# Reading an antibody interface with a bacterial DUF433 protein

The target is a bacterial DUF433 domain-containing protein: MHQARQQIAPGIEAGPDLVSGTPVLQGTRIPIWAVVRALVDLGSIEEVARSYEVEPEQIKQALSYTADVLEDIRVGVLT

The starting binder is an antibody Fv, made of heavy-chain and light-chain variable domains: VH: EVQLQQSGPVLVKPGASVKISCKASGYTFTNDRMHWVRQSNGKSLEWIGRIFPFVDLASYKHNFKDKASLTVDKSSSTAYMELHSLTSEDSAVYYCARGLLDYWGQGTTLTVSS VL: QAVVTQESALTTSPGETVTLTCRSSTGAITTSNKVNWVQEKPDHLFTGLIAGISYRLPGVPARFSGSLIGDKAALTITGAQTEDEAIYFCALKVPYEWVFGGGTKLTVL

Modelled complex:
């Protein structure tokens, strides 16, 4: 059971006790970077969702969050 | 040049649904989000939601979840907002805006009148 | 729910420096927040000025700058021009949502 989970974006949580503050899929301990890596390895949203036993929408949320973070870097937002 | 061209003004009766379009040009449509915002009384702005066309993922302000439905047509670079169960309180000017809120459409005036 | 507060109106003169502020009811605005500034000119002409606190969007004149002043986000116009007469909104990103301020009407006499 994780303590101090905070929703930071749709379907995305973070907290100091969750993978050292790394963002994860809501309700899991799966880091967003791992979702991105799995997409490279498996080649489809559906296969990644099946592999992690999550909904495909959660994988789309991870991709959307990743794009937001990269844009935050572009505009100088400290995350 | 980035342009967002919205559909024309709409006059409808309470209870109707309407669909507003926002055609994008001058950038790669799927690479950026599209926000929808309304302006009531010529001053107040409310964020309604956004859609990310790349993954066809929409998210909404809580109070608009049952009011608005966001979709895209990637082949025509067009974003759509459908508004449901309209009341006079939904009368406003509705805007699409690109992901950094940098470029905005010209606005679509919606008048809901009995 | 966050409420974002801006000055209702400010008056300045050509060549003067003017600062508009944006305050959140939920706490201090920090460098980890996203605050965007947009300009509304007559006939519903909206244009983005600043993203992410201080990033000046491409094509925006250099006289516009974004910053933090204490717990507030700020838009500063250094050397205001008559064409800067407009309504200025800030938008604060909170989880899941953007919240707009009420807008500041800037008059340049």
């Amino acid at each position: 059971m994780h303590q101090a989970r905070q929703q930071i974006a749709p379907g995305i949580e973070a907290g100091p006790d969750l993978v050292s503050g790394t963002p994860v899929l809501q309700g899991t301990r799966i880091p967003i970077w791992a979702v991105v890596r799995a997409l490279v390895d498996l080649g489809s949203i559906e296969e990644v969702a099946r592999s992690y036993e999550v909904e495909p929408e959660q994988i789309k949320q991870a991709l959307s969050y990743t794009a937001d973070v990269l844009e935050d870097i572009r505009v100088g937002v400290l995350t | 040049e980035v342009q967002l061209q919205q559909s024309g003004p709409v006059l409808v009766k309470p209870g109707a649904s309407v669909k507003i379009s926002c055609k994008a040009s001058g950038y790669t449509f799927t690479n950026d989000r599209m926000h929808w915002v309304r302006q009531s009384n010529g001053k107040s702005l409310e964020w309604i939601g956004r859609i990310f066309p790349f993954v066809d993922l929409a998210s909404y302000k809580h109070n608009f979840k049952d009011k608005a439905s966001l979709t895209v047509d990637k082949s025509s670079s067009t974003a759509y907002m459908e508004l449901h169960s309209l009341t006079s309180e939904d009368s406003a000017v509705y805007y699409c805006a690109r992901g950094l809120l940098d470029y905005w459409g010209q606005g679509t005036t919606l008048t809901v009148s009995s | 729910q966050a409420v974002v507060t801006q000055e209702s109106a400010l008056t300045t003169s050509p060549g003067e420096t003017v600062t508009l502020t944006c305050r959140s009811s939920t706490g201090a605005i920090t460098t980890s927040n996203k605050v965007n500034w947009v300009q509304e000119k007559p006939d519903h002409l909206f244009t983005g000025l600043i993203a992410g606190i201080s990033y000046r969007l491409p094509g925006v004149p250099a006289r516009f700058s974004g910053s933090l002043i204490g717990d507030k986000a700020a838009l500063t116009i250094t050397g205001a021009q008559t064409e800067d007469e407009a309504i200025y909104f800030c938008a604060l990103k909170v989880p899941y949502e953007w919240v707009f301020g009420g807008g500041t009407k800037l008059t340049v006499l």

The site centres on a helical stretch of the target, where Lys60, Gln61, Ser64 and Ala67 lead into the acidic trio Asp68, Glu71 and Asp72. Beyond them lie the hydrophobic Val75, Val77 and Leu78, while a strand and loop supply Gln7 to Pro10. At the start, the heavy chain covers most of the helical stretch, and the light chain meets its far end, the following loop and the strand.

Numbering runs sequentially along each chain and follows no antibody convention. Every structure and effect described here comes from computer prediction, not measurement. Each mutant is built on, and compared with, the best design so far, called the incumbent.

## 1. Heavy-chain F52Y + L57Y

Problem: In what direction, if any, would heavy-chain F52Y + L57Y move binding?

Solution: Predicted binding stays put, and the starting design remains the incumbent. In CDR-H2, Tyr52 rests against target Ser64 and Ala67 just as phenylalanine does. Tyr57 reaches further than leucine, adding target Glu57, Lys60 and Ser64 to its Gln61 contact and hydrogen bonding to Gln61. Extra contacts do not automatically improve a design.

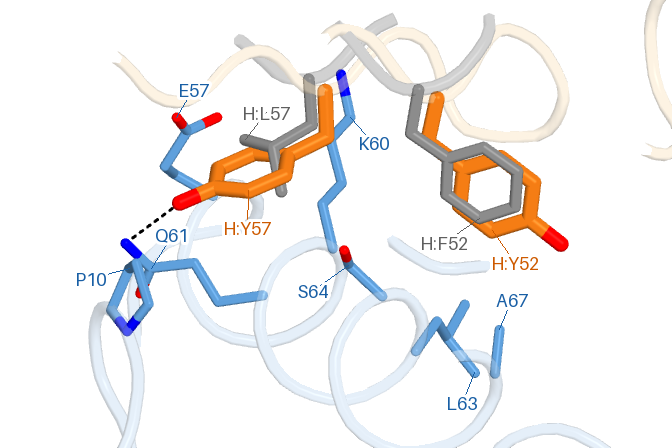
Heavy-chain F52Y + L57Y, with old side chains in gray, new ones in orange, and target residues including Gln61, Ser64 and Ala67 in blue. Each close-up shows one of several predicted models, with close polar atoms joined by dashes; the text counts only contacts that most of the models share.

## 2. Heavy-chain R33K + light-chain T31L

Problem: Suppose someone swaps in heavy-chain R33K + light-chain T31L. Would that be an upgrade?

Solution: Yes, a predicted upgrade, and both changes carry forward. In CDR-H1, Lys33 keeps arginine's salt bridge to target Asp68 and its hydrogen bond to the Ser64 backbone, while trading contact with Ala67 for another bond to Ser64. In CDR-L1, Leu31 holds target Leu78 as threonine does, through packing and a bond between backbones.

Elsewhere, light-chain Ala51 gains target Val75, heavy-chain Arg50 loses its bond to target Ser64, and heavy-chain Val55 leaves target Leu63. Lysine may fit the helix better, or leucine may suit its hydrophobic neighbour, but this mutant cannot separate the two.

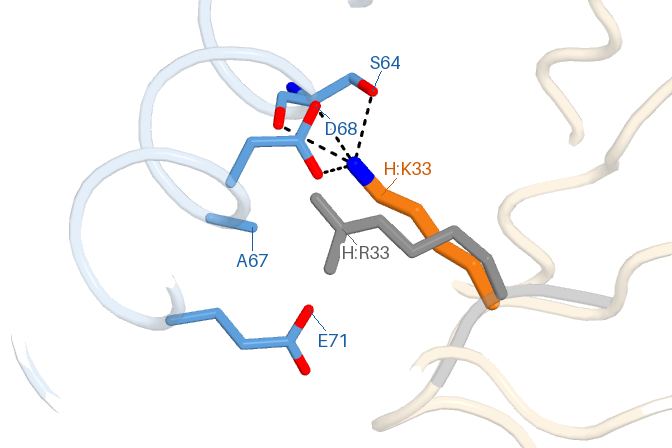
Heavy-chain R33K beside target Ser64, Ala67, Asp68 and Glu71.

## 3. Heavy-chain R50K + L57M

Problem: Would heavy-chain R50K + L57M strengthen the binder's grip?

Solution: No, the modelled grip is far weaker, and the incumbent stays. In CDR-H2, Lys50 preserves the salt bridge to target Asp68, while Met57 keeps target Glu57 and Gln61 but drops Lys60. Heavy-chain Val55 regains target Leu63, and light-chain Tyr96 loses its hydrogen bond to target Gln7. These modest shifts do not explain so large a fall.

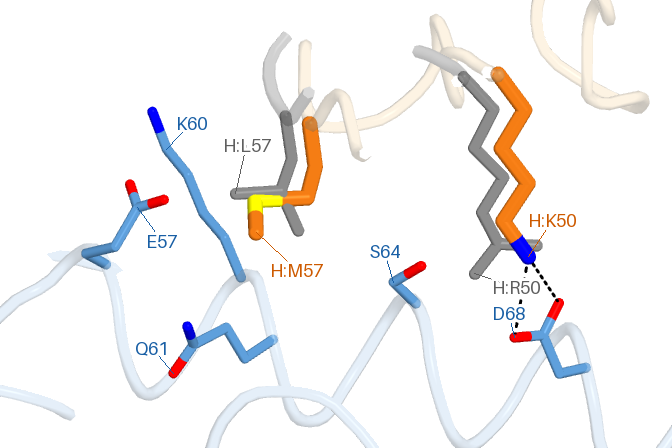
Heavy-chain R50K + L57M near target Glu57, Lys60, Gln61 and Asp68.

## 4. Heavy-chain K33Y

Problem: Which way, if any, would heavy-chain K33Y move binding?

Solution: Downward, by prediction, so Lys33 stays. Tyrosine keeps the hydrogen bonds to target Ser64 and lies against Ala67 and Asp68, but the salt bridge to Asp68 becomes a hydrogen bond. A new bridge from light-chain Lys34 to target Glu71 does not rescue the design. A positive charge probably suits this acidic spot better than a neutral ring.

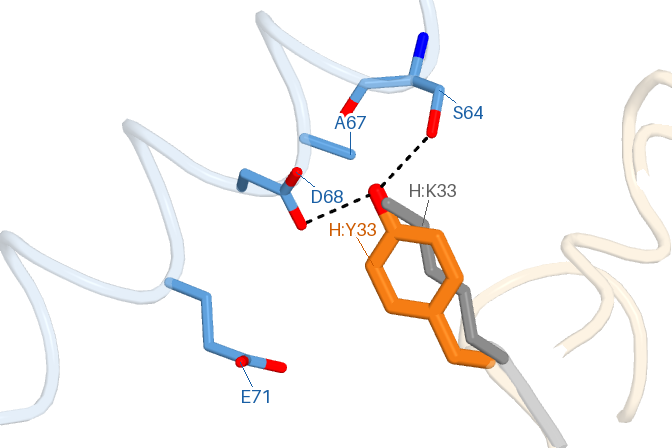
Heavy-chain K33Y with target Ser64, Ala67, Asp68 and Glu71.

## 5. Light-chain G52S

Problem: Suppose light-chain G52S goes in. Is that an upgrade for binding?

Solution: No, it is a large predicted downgrade, and glycine stays. In CDR-L2, Gly52 only grazes target Val75 and Val77. Serine presses against Val75, but light-chain Leu31 loses both its backbone bond and its packing with target Leu78, and light-chain Lys34 stops packing against target Asp72. Even a small side chain here may displace the target's terminal loop.

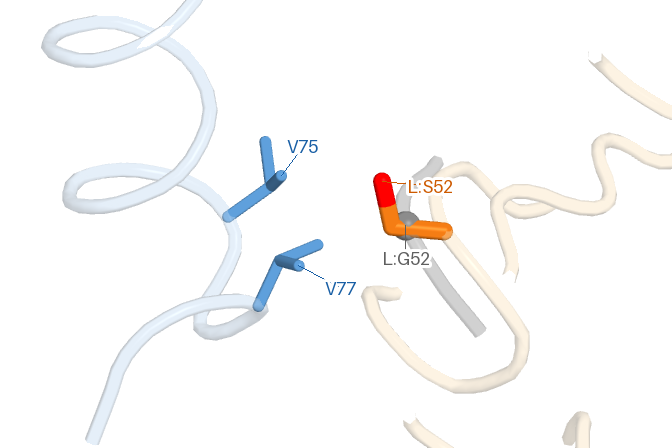
Light-chain G52S next to target Val75 and Val77.

## 6. Heavy-chain F52M + V55D

Problem: Would heavy-chain F52M + V55D tighten the hold on the target?

Solution: No, the predicted hold is much weaker, and neither change is kept. In the incumbent's CDR-H2, Phe52 covers target Ser64 and Ala67, and Val55 leans on target Lys60. The mutant cannot be placed reliably, so its contacts are unknown. Aspartate looks like a partner for lysine, but giving up a flat ring and a nonpolar contact may cost more than a charge pair could return.

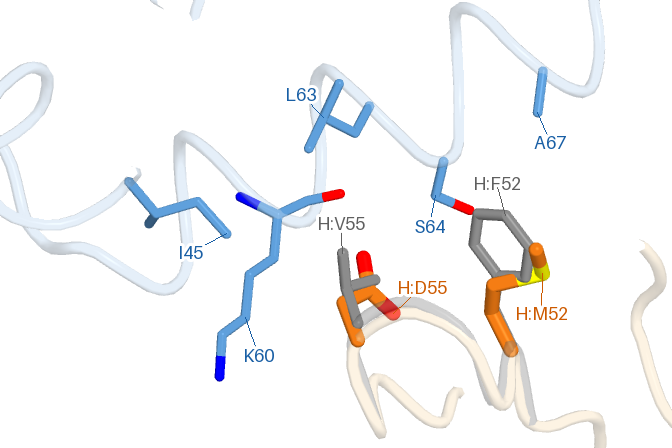
Heavy-chain F52M + V55D laid onto the incumbent's pose, near target Lys60, Leu63, Ser64 and Ala67.

## 7. Heavy-chain L57K + light-chain Y96I

Problem: In what direction, if any, would heavy-chain L57K + light-chain Y96I shift binding?

Solution: Steeply downward in the prediction, so the incumbent stands. Heavy-chain Leu57 ordinarily touches target Glu57, Lys60 and Gln61. Tyr96, in CDR-L3, lies across target Gln7, Ala9 and Pro10 and hydrogen bonds to Gln7. No trustworthy complex emerges for the mutant. Isoleucine lacks tyrosine's reach and hydroxyl, and the new lysine might repel target Lys60, so either could be responsible.

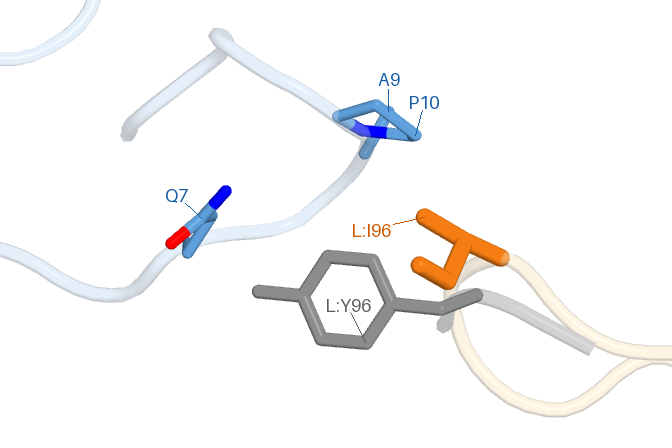
Light-chain Y96I laid onto the incumbent's pose, beside target Gln7, Ala9 and Pro10.

## 8. Light-chain K34S

Problem: Suppose someone makes light-chain K34S. Would binding get an upgrade?

Solution: Yes, a computed upgrade, and this becomes the incumbent. In CDR-L1, Lys34 touches target Val77 and forms a salt bridge with Asp72, whereas serine merely brushes Val77. However, light-chain Lys93 now bridges to target Asp68, and light-chain Pro95 meets target Ile8. Removing the long side chain may let CDR-L3 settle closer, which would make that salt bridge worth surrendering.

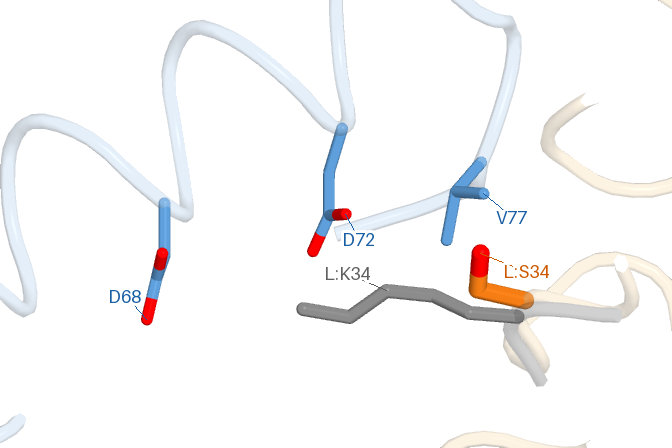
Light-chain K34S with target Asp68, Asp72 and Val77.

## 9. Light-chain Y55H

Problem: Would light-chain Y55H strengthen the grip?

Solution: No, expected binding stays roughly where it is, and tyrosine is retained. Either ring at this CDR-L2 position rests on target Val75, suggesting that the contact needs nothing unique to tyrosine.

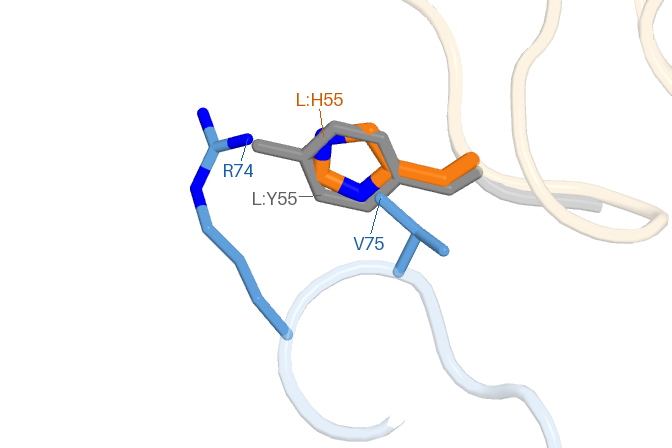
Light-chain Y55H beside target Arg74 and Val75.

## 10. Heavy-chain G99Y

Problem: Where, if anywhere, would heavy-chain G99Y take binding?

Solution: Predicted binding goes down, and glycine stays. In CDR-H3, Gly99 scarcely reaches target Glu71. Tyrosine packs against it and hydrogen bonds to target Asp68, and heavy-chain Asp32 no longer sits close to the like charge of Glu71. All this looks favourable, so the contacts do not explain the loss.

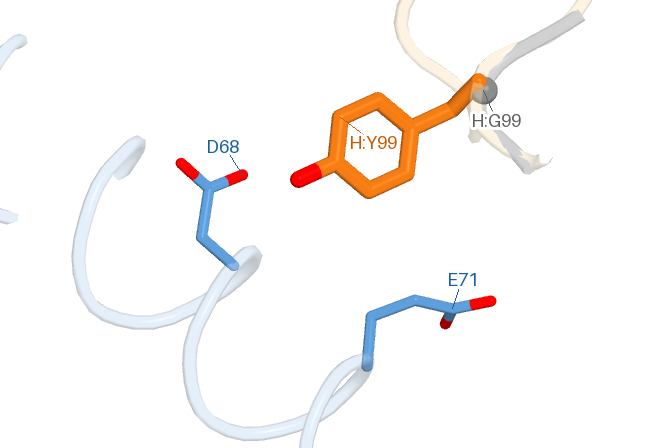
Heavy-chain G99Y near target Asp68 and Glu71.

## 11. Heavy-chain K33L + light-chain S34V

Problem: Suppose heavy-chain K33L + light-chain S34V are swapped in. Is that an upgrade?

Solution: No, a severe predicted downgrade, and both are discarded. The mutant has no dependable placement on the target. Leucine cannot reproduce the side-chain bonds from heavy-chain Lys33 to target Ser64 and Asp68, and valine adds bulk where light-chain Ser34 skims target Val77. Losing the charge fits the lesson of mutant 4, though valine may also contribute.

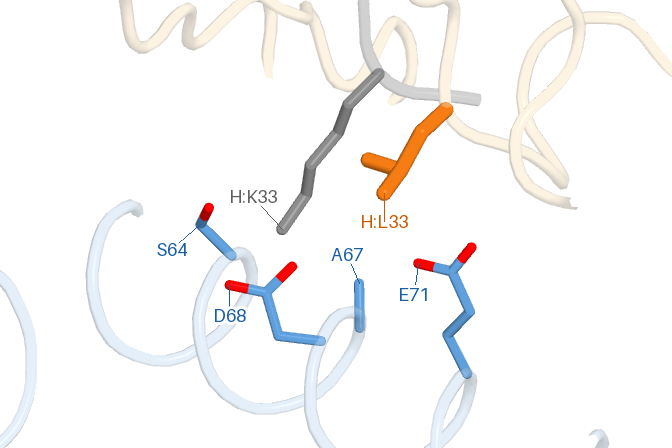
Heavy-chain K33L with target Ser64, Ala67, Asp68 and Glu71.

## 12. Light-chain A51V

Problem: Would light-chain A51V make the binder grip more firmly?

Solution: No, the computed grip weakens greatly, so alanine stays. This framework residue sits against target Val75, and with valine in its place the binding arrangement becomes uncertain. The likely reason is space: a snug hydrophobic contact may accept a methyl group but not a branched side chain.

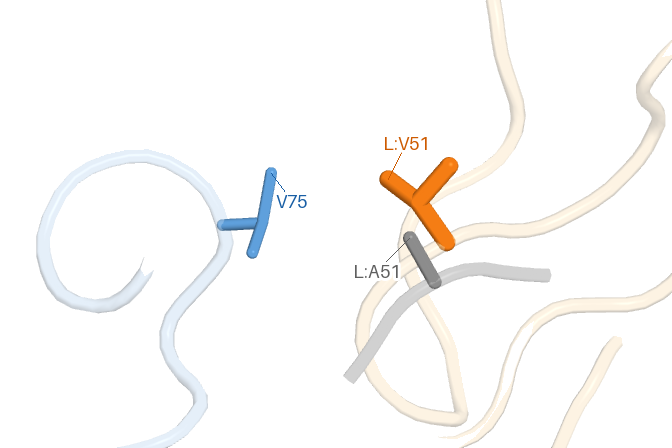
Light-chain A51V next to target Val75.

## 13. Light-chain P95Q

Problem: In what direction, if any, would light-chain P95Q move binding?

Solution: In no clear direction, by prediction, so the incumbent holds. In CDR-L3, Pro95 touches target Ile8, while glutamine finds no lasting partner. Light-chain Lys93 also loses its bridge to target Asp68, and light-chain Tyr96 its bond to target Gln7. The contacts do not show why these losses cost so little.

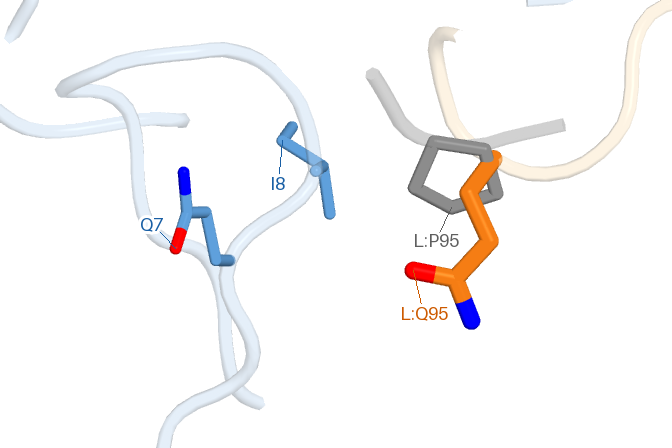
Light-chain P95Q beside target Gln7 and Ile8.

## 14. Heavy-chain L100N + light-chain K93E

Problem: Suppose someone introduces heavy-chain L100N + light-chain K93E. Would that upgrade binding?

Solution: No, it is a major modelled downgrade, and neither change survives. In the incumbent, Leu100 of CDR-H3 lies against target Glu71, and Lys93 of CDR-L3 pairs with target Asp68. The mutant's position is too uncertain to read contacts from. Glutamate plausibly repels the acidic helix and asparagine sacrifices nonpolar packing, but their shares are unknown.

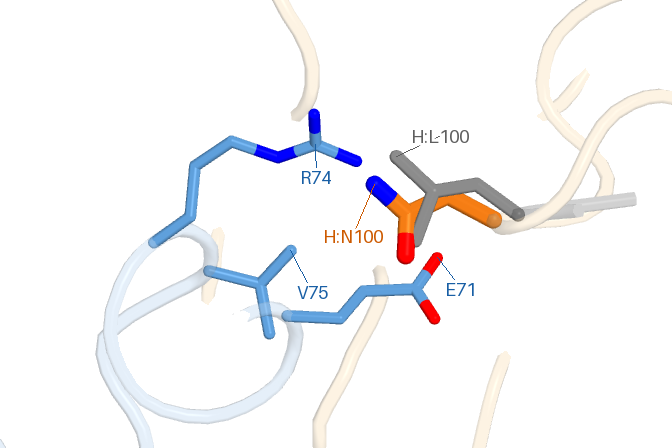
Heavy-chain L100N near target Glu71, Arg74 and Val75.

## 15. Light-chain L57F + P95Q

Problem: Would light-chain L57F + P95Q strengthen the hold on the target?

Solution: Yes, predicted binding strengthens, and both changes are kept. Position 57, in CDR-L2, makes no consistent target contact as leucine or phenylalanine. Gln95 now keeps proline's contact with target Ile8 and hydrogen bonds to the Gln7 backbone. Light-chain Lys93 switches from target Asp68 to Asp72, light-chain Tyr96 leaves target Gln7 and gains Tyr65, and heavy-chain Leu100 picks up target Val75.

Since P95Q alone is a wash, Phe57 appears to matter, either by itself or together with glutamine. Its influence is presumably indirect.

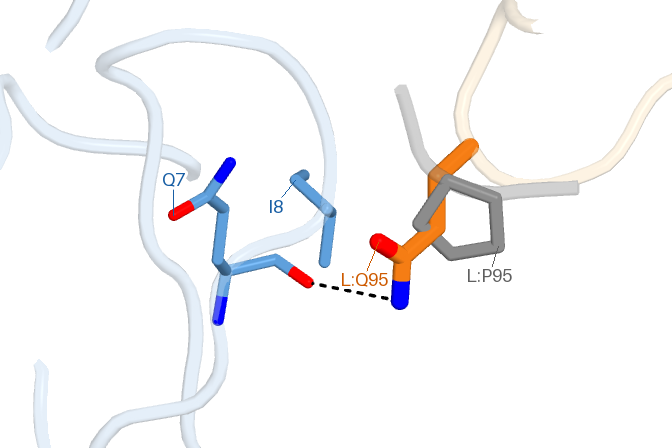
Light-chain P95Q with target Gln7 and Ile8.

## The resulting design

The overall best design is: VH: EVQLQQSGPVLVKPGASVKISCKASGYTFTNDKMHWVRQSNGKSLEWIGRIFPFVDLASYKHNFKDKASLTVDKSSSTAYMELHSLTSEDSAVYYCARGLLDYWGQGTTLTVSS VL: QAVVTQESALTTSPGETVTLTCRSSTGAITLSNSVNWVQEKPDHLFTGLIAGISYRFPGVPARFSGSLIGDKAALTITGAQTEDEAIYFCALKVQYEWVFGGGTKLTVL

It carries heavy-chain R33K and light-chain T31L + K34S + L57F + P95Q. Its predicted binding is far better than the starting design's, and its interface is modelled with confidence.

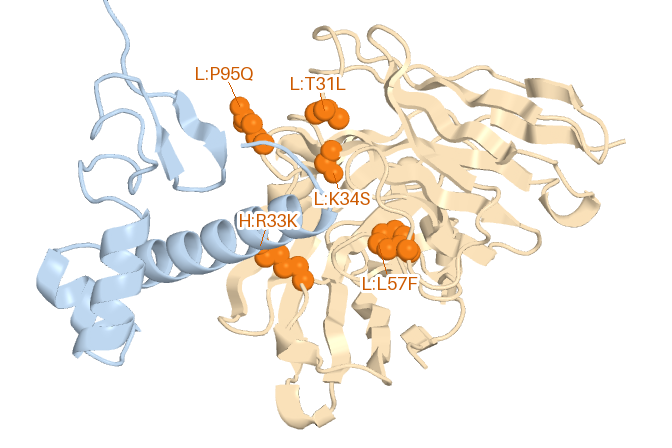
The whole final complex, with the target in pale blue, the binder in pale orange, and side chains that differ from the start as orange spheres.

## What this target wants

The predictions favor well-placed positive charges along the acidic helix: heavy-chain Lys33 at target Ser64 and Asp68, heavy-chain Arg50 at Asp68, and light-chain Lys93 at Asp72. Placement matters, since serine outperforms lysine at light-chain position 34.

Around those charges, they favor nonpolar and aromatic packing. Heavy-chain Phe52, Val55, Leu57 and Leu100 line the helix, light-chain Leu31 meets target Leu78, and either tyrosine or histidine at light-chain position 55 covers target Val75. Light-chain Tyr96 spans strand and helix, while light-chain Gln95 bonds to the strand when accompanied by light-chain Phe57.

They disfavor enlarging light-chain Ala51, light-chain Gly52 or heavy-chain Gly99, and removing the charge at heavy-chain position 33. On the weaker evidence of paired changes, they also argue against adding acidic side chains at the interface or trading its hydrophobic residues for charged or small polar ones.